User: The target is 5-carboxymethyl-2-hydroxymuconate isomerase from Lactonifactor: MTVTERYIILFTCIEDQAFGVQEAEMFWRIAADEVYENTGVYISAMICEHKLICGEMLGCKMDERCVQIVCVRNPSEFHSREVYFELLKRILVKVKKQMKNPKAAFTAEQIEFTYFNSVNETDTL
The starting binder is a nanobody: QVQLQESGGGLVQAGGSLRLSCAASGSISSNFFMGWYRQAPGKQRELVAVIALGFIFYADSVKGRFTISRDNAKNTVYLQMDSLRPEDTAVYYCNAERAGGNARQYWGQGTQVTVSS

A model of the two together, with the target as the first chain:
């Protein structure tokens, strides 16, 4: 087990309701490809949709969609936490702008990480 | 295999300048992240600056005072340190990291920078 970081990004209050997970995926691919061409590092992401449940008395719209993006730094692909985070921020700035600057929450957490190859390995946890 | 050798450290008065050099021997390509970390006594090693193709980063504490550059023909990375402060006193380490699977880091042995008031 190796200690690494998991980053969770939530985009909420997306002005154009036509923007959802499909659009976020396309914008992410474009930005991540650009970073890869410039640096050789590809920042992978998992993307899904959530409904935000937040009371209207707090200024929220009922049943507003949000997009969640999850990134985990694979330490065997890149060692520097600080450099990885800067590349991630560059991608996020571009994606947020393309989605018309929705509100964003950004969280980071420390996790234990193990990678299992899909081919011919018997790994022990 | 890559070996890294730092030079250019020394004693300087506050407000002065130093230029660090890191010469790499072995196979270094333009897709390596090369940079500088520093470690002051009793503190953890911290990233100072890093350069790669199409990417430069500086720690907030050195922005506007330090400049990283790279000469690929000489396999050498430089750190120009201007407006030095006593808190810049540390051992400065050169680092190289290749991006991609089975990433490896390489470290120099370090060069002392001492900034007197």
């Amino acid at each position: 087990m190796t200690v690494t970081e998991r980053y969770i990004i939530l985009f909420t209050c997306i002005e154009d309701q036509a923007f959802g997970v499909q659009e976020a995926e396309m914008f992410w691919r474009i930005a991540a490809d650009e970073v890869y061409e410039n640096t050789g590092v590809y920042i992978s992401a998992m993307i899904c949709e959530h409904k935000l449940i937040c009371g209207e008395m707090l200024g929220c719209k009922m049943d507003e969609r949000c997009v969640q993006i999850v990134c985990v730094r694979n330490p065997s692909e890149f060692h520097s936490r600080e450099v990885y985070f800067e590349l991630l921020k560059r991608i996020l700035v571009k994606v947020k702008k393309q989605m018309k600057n929705p509100k964003a929450a950004f969280t980071a957490e420390q996790i234990e990480f193990t990678y299992f190859n899909s081919v011919n390995e018997t790994d022990t946890l | 295999q890559v070996q890294l050798q730092e030079s250019g450290g020394g004693l300087v008065q506050a407000g002065g300048s130093l230029r660090l050099s890191c010469a790499a021997s072995g196979s270094i390509s333009s897709n390596f992240f090369m940079g500088w970390y520093r470690q002051a006594p009793g503190k953890q090693r911290e990233l100072v600056a890093v350069i790669a193709l199409g990417f430069i980063f500086y720690a907030d504490s050195v922005k506007g005072r330090f400049t990283i550059s790279r000469d690929n023909a000489k396999n050498t990375v430089y750190l120009q340190m201007d407006s030095l402060r006593p808190e810049d006193t540390a051992v400065y380490y050169c680092n190289a990291e290749r991006a991609g699977g089975n990433a490896r880091q390489y470290w120099g042995q370090g060069t002392q920078v001492t900034v007197s008031s």
Where do they meet?

Expert: The site spans the target's helical residues Tyr36 to Thr39 and Glu82 to Arg90, plus loop residues Gly40, Val41 and Ser76 to Ser80. Numbering is sequential along each chain, not an antibody scheme. All structures and outcomes here are computed predictions, not measurements.

User: The binder's Leu53 (CDR2) grazes target Asn38 and Thr39, and Asn102 (CDR3) shares a backbone hydrogen bond with target Ser76. Would L53M with N102H improve the design?

Expert: No, it's a lateral change in the prediction. Met53 brushes target Glu37 and Asn38, and His102 loses the bond, which appears dispensable.

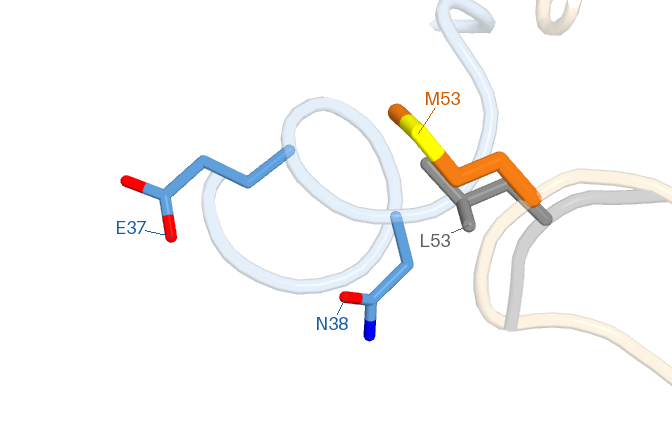
L53M beside target Glu37 and Asn38, with the old side chain gray, the new orange and target residues blue. The close-ups each come from a single predicted structure, whose polar contacts are dashed; the text counts only contacts that most of the models share.

User: Phe33 (CDR1) packs against target Thr39, Val41, Phe78, Val83 and Leu87. Glu97 (CDR3) contacts target Phe78 and His79 and hydrogen-bonds to the His79 and Ser80 backbone. Would F33P with E97S strengthen binding?

Expert: No, predicted binding weakens sharply, with no reliable placement. Serine may be too short for glutamate's bonds, but the mutations aren't separated.

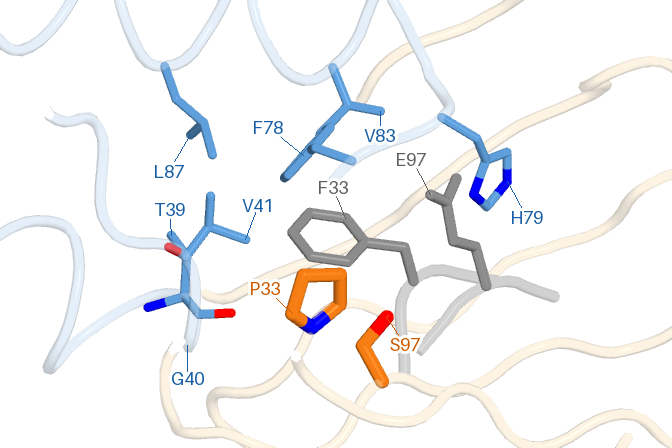
F33P and E97S near target Thr39, Phe78 and His79.

User: Phe55 (CDR2) rests on target Thr39, Leu87 and Arg90. What's your estimate for F55W with F33Q?

Expert: They preserve binding, by this estimate. Gln33 hydrogen-bonds to target Thr39's backbone and packs on Phe78, while Trp55 covers target Thr39, Val83 and Leu87. The binder's Val50 and Ile56 lose their contacts, so gains and losses may cancel.

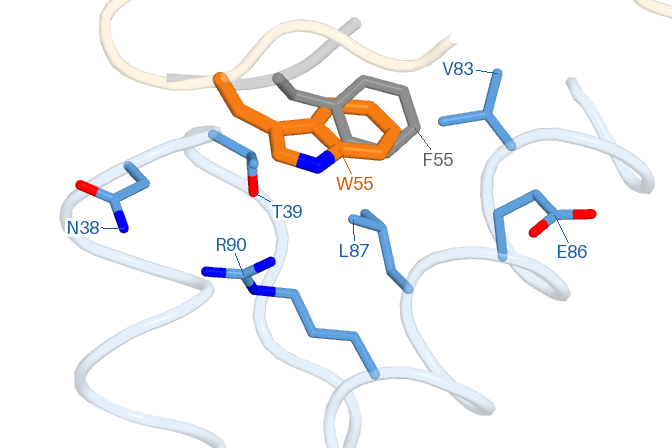
F55W among target Thr39, Val83, Leu87 and Arg90.

User: Asn31 (CDR1) just reaches target Thr39. Does N31S leave binding intact?

Expert: Yes, essentially untouched in the model. Serine makes the same faint contact, so little seems at stake.

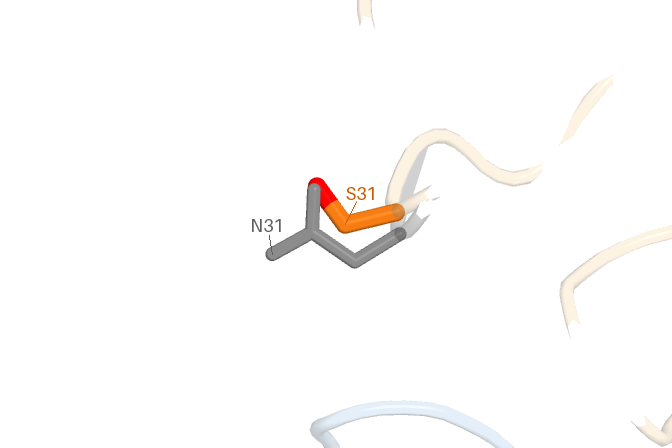
N31S, with no target residue close enough to draw.

User: Would changing both that Asn31 and the Ser76-bonded Asn102, with N31R and N102G, be an improvement?

Expert: No, the predicted change is lateral. Arg31 skims target Tyr36, Glu37, Thr39 and Gly40, apparently without gripping, and Gly102 drops the bond.

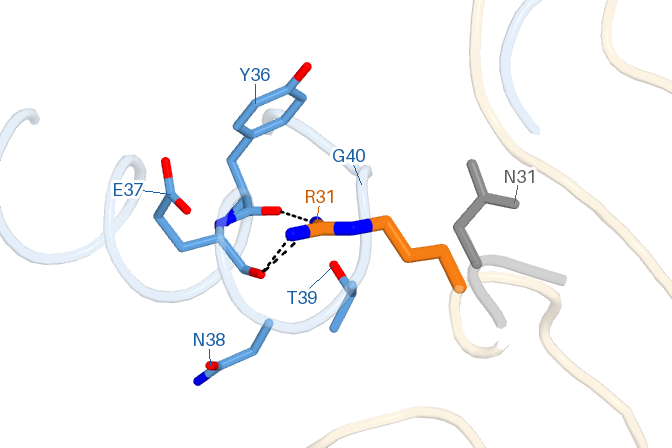
N31R alongside target Tyr36 to Gly40.

User: Gly100 (CDR3) shares a backbone hydrogen bond with target Glu77. Would G100Y strengthen binding, together with F33M at the hydrophobic patch?

Expert: No, it is expected to weaken, and no dependable pose emerges. Tyrosine might crowd the loop where glycine fits, though either mutation could be responsible.

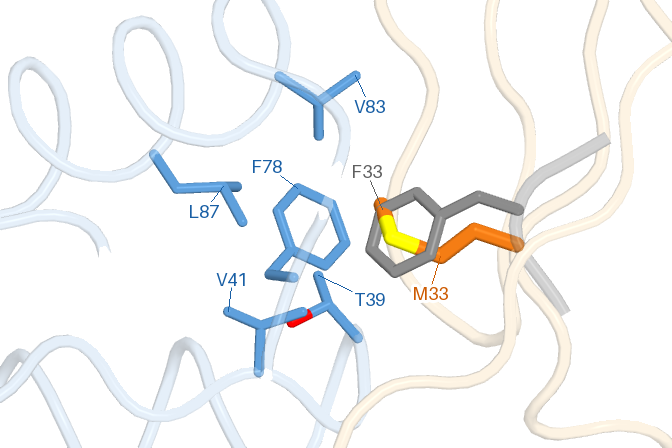
F33M facing target Thr39, Val41, Phe78, Val83 and Leu87.

User: Gln105 (CDR3) lies against target His79. How do you estimate Q105N?

Expert: It preserves predicted binding. The shorter amide still reaches His79, which may suffice, although the binder's Ala103 loses its backbone bond to that residue.

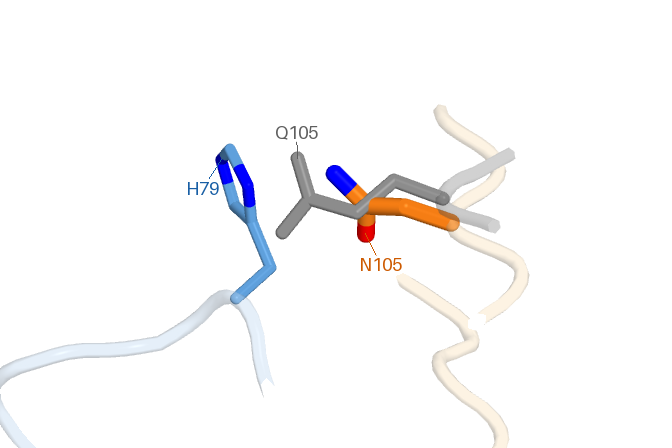
Q105N next to target His79.

User: Phe57 (CDR2) leans on target Glu86. Does F57V, with F33Y at the hydrophobic patch, leave binding intact?

Expert: No, the pair impairs modelled binding and leaves the pose uncertain. Valine may fall short of Glu86, or tyrosine's hydroxyl may suit the patch poorly.

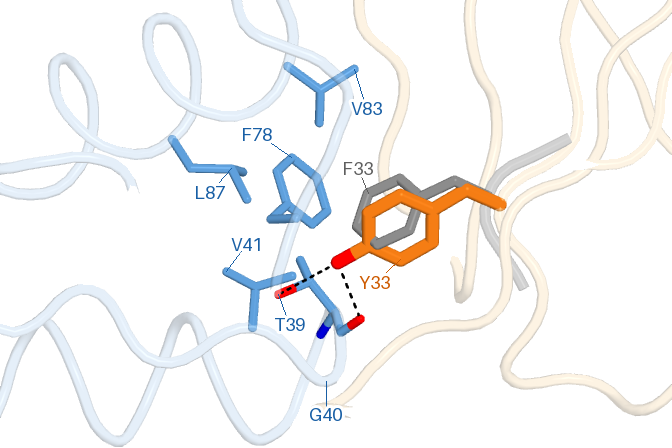
F33Y near target Thr39, Val41, Phe78, Val83 and Leu87.

User: Ala99 (CDR3) lightly touches target Thr39, Gly40, Val41, Glu77 and Phe78. Would A99P improve the design?

Expert: Yes, it's a predicted improvement and becomes the best design so far. Pro99 packs properly against target Val41 and Phe78. Its ring probably adds nonpolar contact while stiffening the loop.

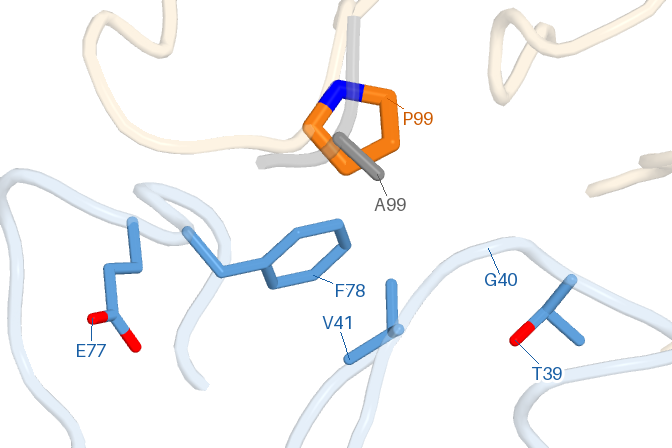
A99P near target Thr39 to Val41, Glu77 and Phe78.

User: In that design, Leu53 grazes target Asn38 and Gln105 meets target His79. Would L53K with Q105I strengthen binding?

Expert: Yes, it is predicted to get stronger, and both carry forward. Lys53 still only grazes Asn38, and Ile105 packs on His79. The binder's Glu97 gains a hydrogen bond to target Ser80, while its framework Tyr37 loses one. Isoleucine may suit the histidine ring, but neither mutation is isolated.

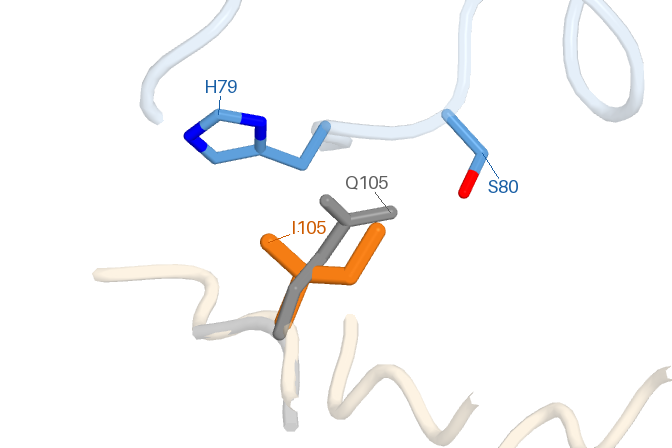
Q105I beside target His79 and Ser80.

User: Phe33 still covers its patch, and Gly54 (CDR2) shares a backbone bond with target Asn38. What's your estimate for F33P with G54K?

Expert: They strengthen binding, by this estimate, and join the best design so far. Pro33 keeps target Thr39 and Phe78, and Lys54 packs on target Asn38. The binder's Asn31 now bonds to target Glu37's backbone, its Phe32 meets target Gly40, and its Ala52 meets target Thr39. The smaller proline may let these loops settle closer. This also casts suspicion on E97S in the earlier F33P mutant, though the backgrounds differ.

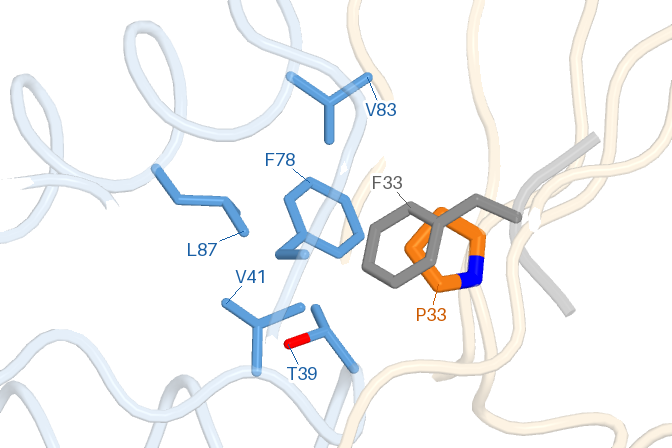
F33P facing target Thr39, Val41, Phe78, Val83 and Leu87.

User: Arg98 (CDR3) has no lasting target contact. Does R98E leave binding intact?

Expert: Yes, predicted binding hardly moves. Glutamate makes no steady contact either, probably why reversing the charge matters little.

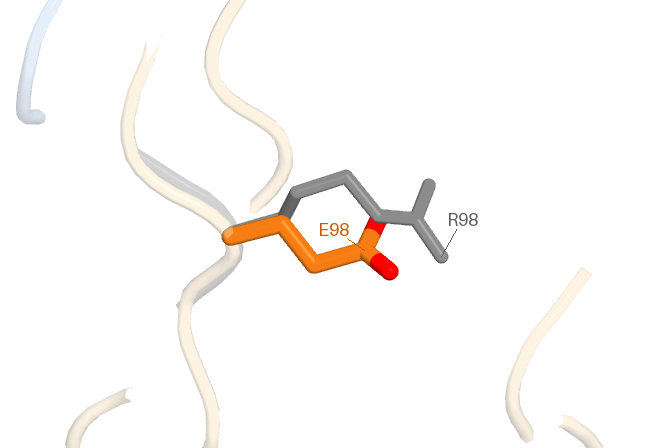
R98E, with no target residue near enough to show.

User: Pro99 now sits against target Gly40, Val41 and Phe78, and Gly100 bonds to target Glu77. Would P99I with G100I be an improvement?

Expert: No, it's a large predicted setback. Ile99 keeps only Val41, and Ile100 loses contact. Despite gains elsewhere, the binder's Asn31 and Ile56 lose hydrogen bonds, and its Pro33 leaves target Phe78. Bulky branched residues probably distort this turn.

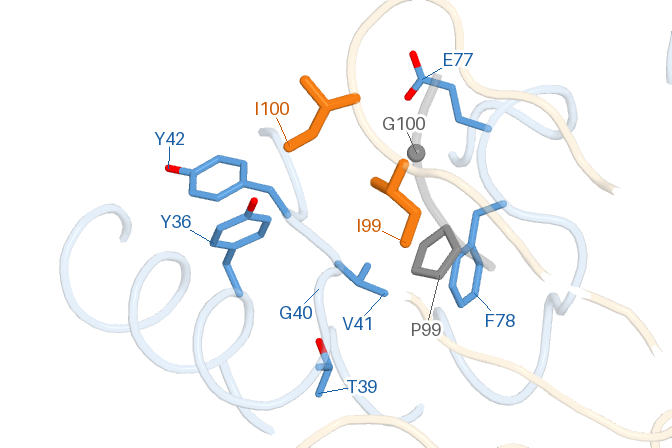
P99I and G100I near target Gly40, Val41, Glu77 and Phe78.

User: Gly101 (CDR3) brushes target Ser76 and Glu77. Would G101R strengthen binding?

Expert: No, it is expected to stay about the same. Arg101 only skims Ser76 and forms no salt bridge with Glu77, so its charge seems unused.

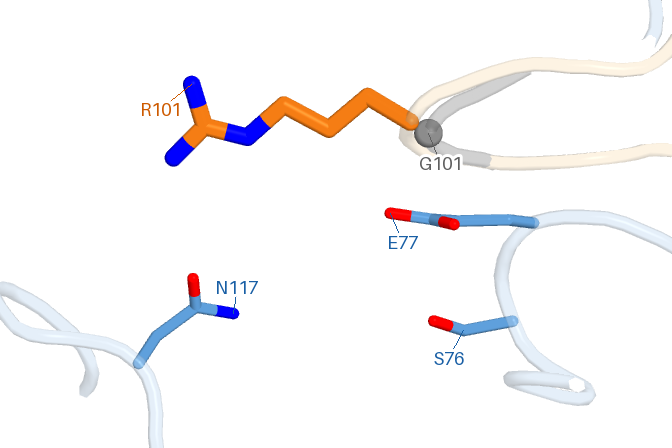
G101R near target Ser76, Glu77 and Asn117.

User: Phe32 (CDR1) covers target Gly40, while Ala103 (CDR3) packs on target Glu77 and shares a backbone bond with target Ser76. How do you estimate F32L with A103Q?

Expert: They weaken binding greatly, by this estimate. Neither new residue holds contact, and the pose shifts. CDR2 gains contacts, but the binder's Asn31 and Ile56 lose hydrogen bonds, and its Glu97 stops packing on target His79. Glutamine may be too large, or leucine a poor substitute for the flat ring.

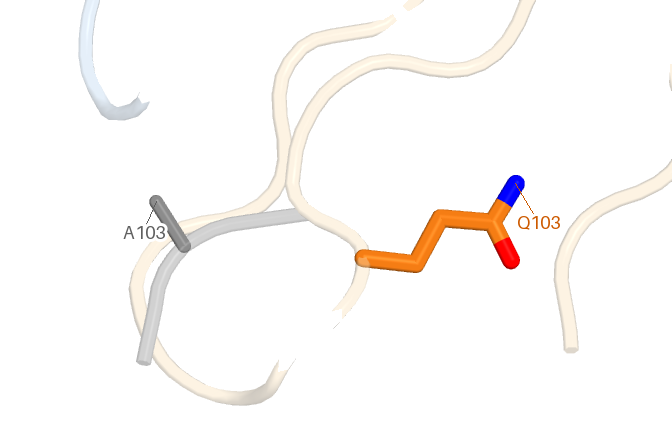
A103Q with the earlier binder superimposed and no target residue close enough to draw.

User: The backbone of Ile56 (CDR2) bonds to target Arg90, and Phe57 rests on target Glu86. Do I56T and F57M leave binding intact?

Expert: Yes, they improve predicted binding and are kept. Thr56 retains the bond, and Met57 contacts target Val83 and Glu86, as Phe55 now does too. The binder's Tyr37 regains its bond to target Ser80 as Glu97 gives one up, and its Leu47 leaves target Glu82. Flexible methionine may fit the helix better, though threonine could contribute.

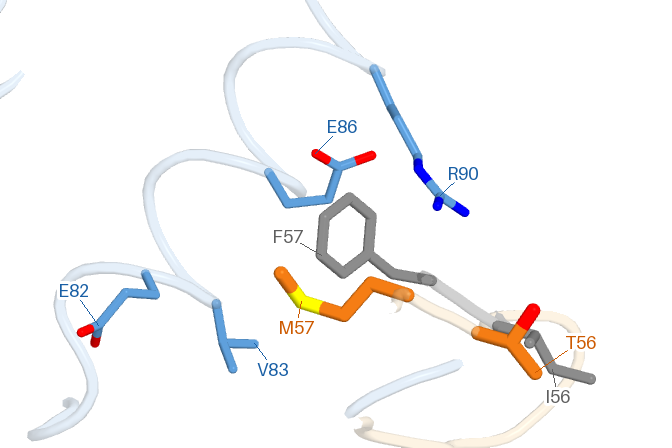
F57M and I56T beside target Glu82, Val83, Glu86 and Arg90.

User: Which design is best overall?

Expert: The one carrying F33P, L53K, G54K, I56T, F57M, A99P and Q105I. It is predicted to bind far better than the start, with a confidently modelled interface: QVQLQESGGGLVQAGGSLRLSCAASGSISSNFPMGWYRQAPGKQRELVAVIAKKFTMYADSVKGRFTISRDNAKNTVYLQMDSLRPEDTAVYYCNAERPGGNARIYWGQGTQVTVSS

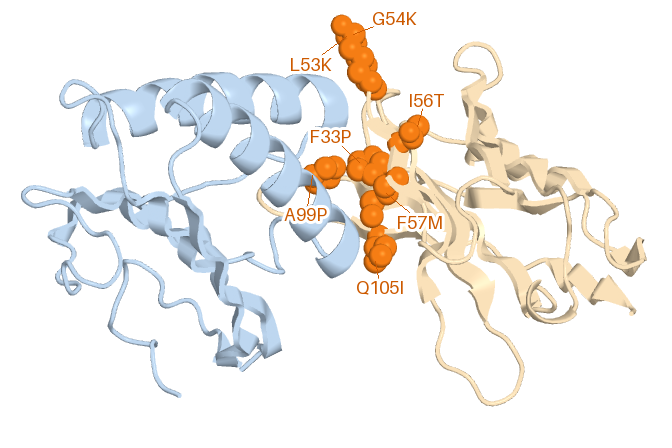
The final complex, with the target pale blue, the binder pale orange and changed side chains as orange spheres.

User: What does this target want from a binder?

Expert: The predictions favor compact nonpolar rings at binder positions 33 and 99, against target Thr39, Gly40, Val41 and Phe78. Only Pro99 shows its benefit as a lone mutation. They also favor an aromatic at 55 and methionine at 57 along the target's Val83 to Arg90 helix, Phe32 over target Gly40, and Ile105 on target His79. Lysines at 53 and 54 sit against target Asn38, with no evidence that their charge matters.

Hydrogen bonds involving backbone atoms hold the rest: binder Glu97 to target His79 and Ser80, Gly100 to target Glu77, Ala103 to target Ser76, and position 56 to target Arg90. Binder positions 31, 98, 101 and 102 tolerate the changes tried. The predictions argue against shortening Glu97, adding bulk at 100 or 103, and replacing Phe32 or Pro99, although each of those warnings comes from paired mutations.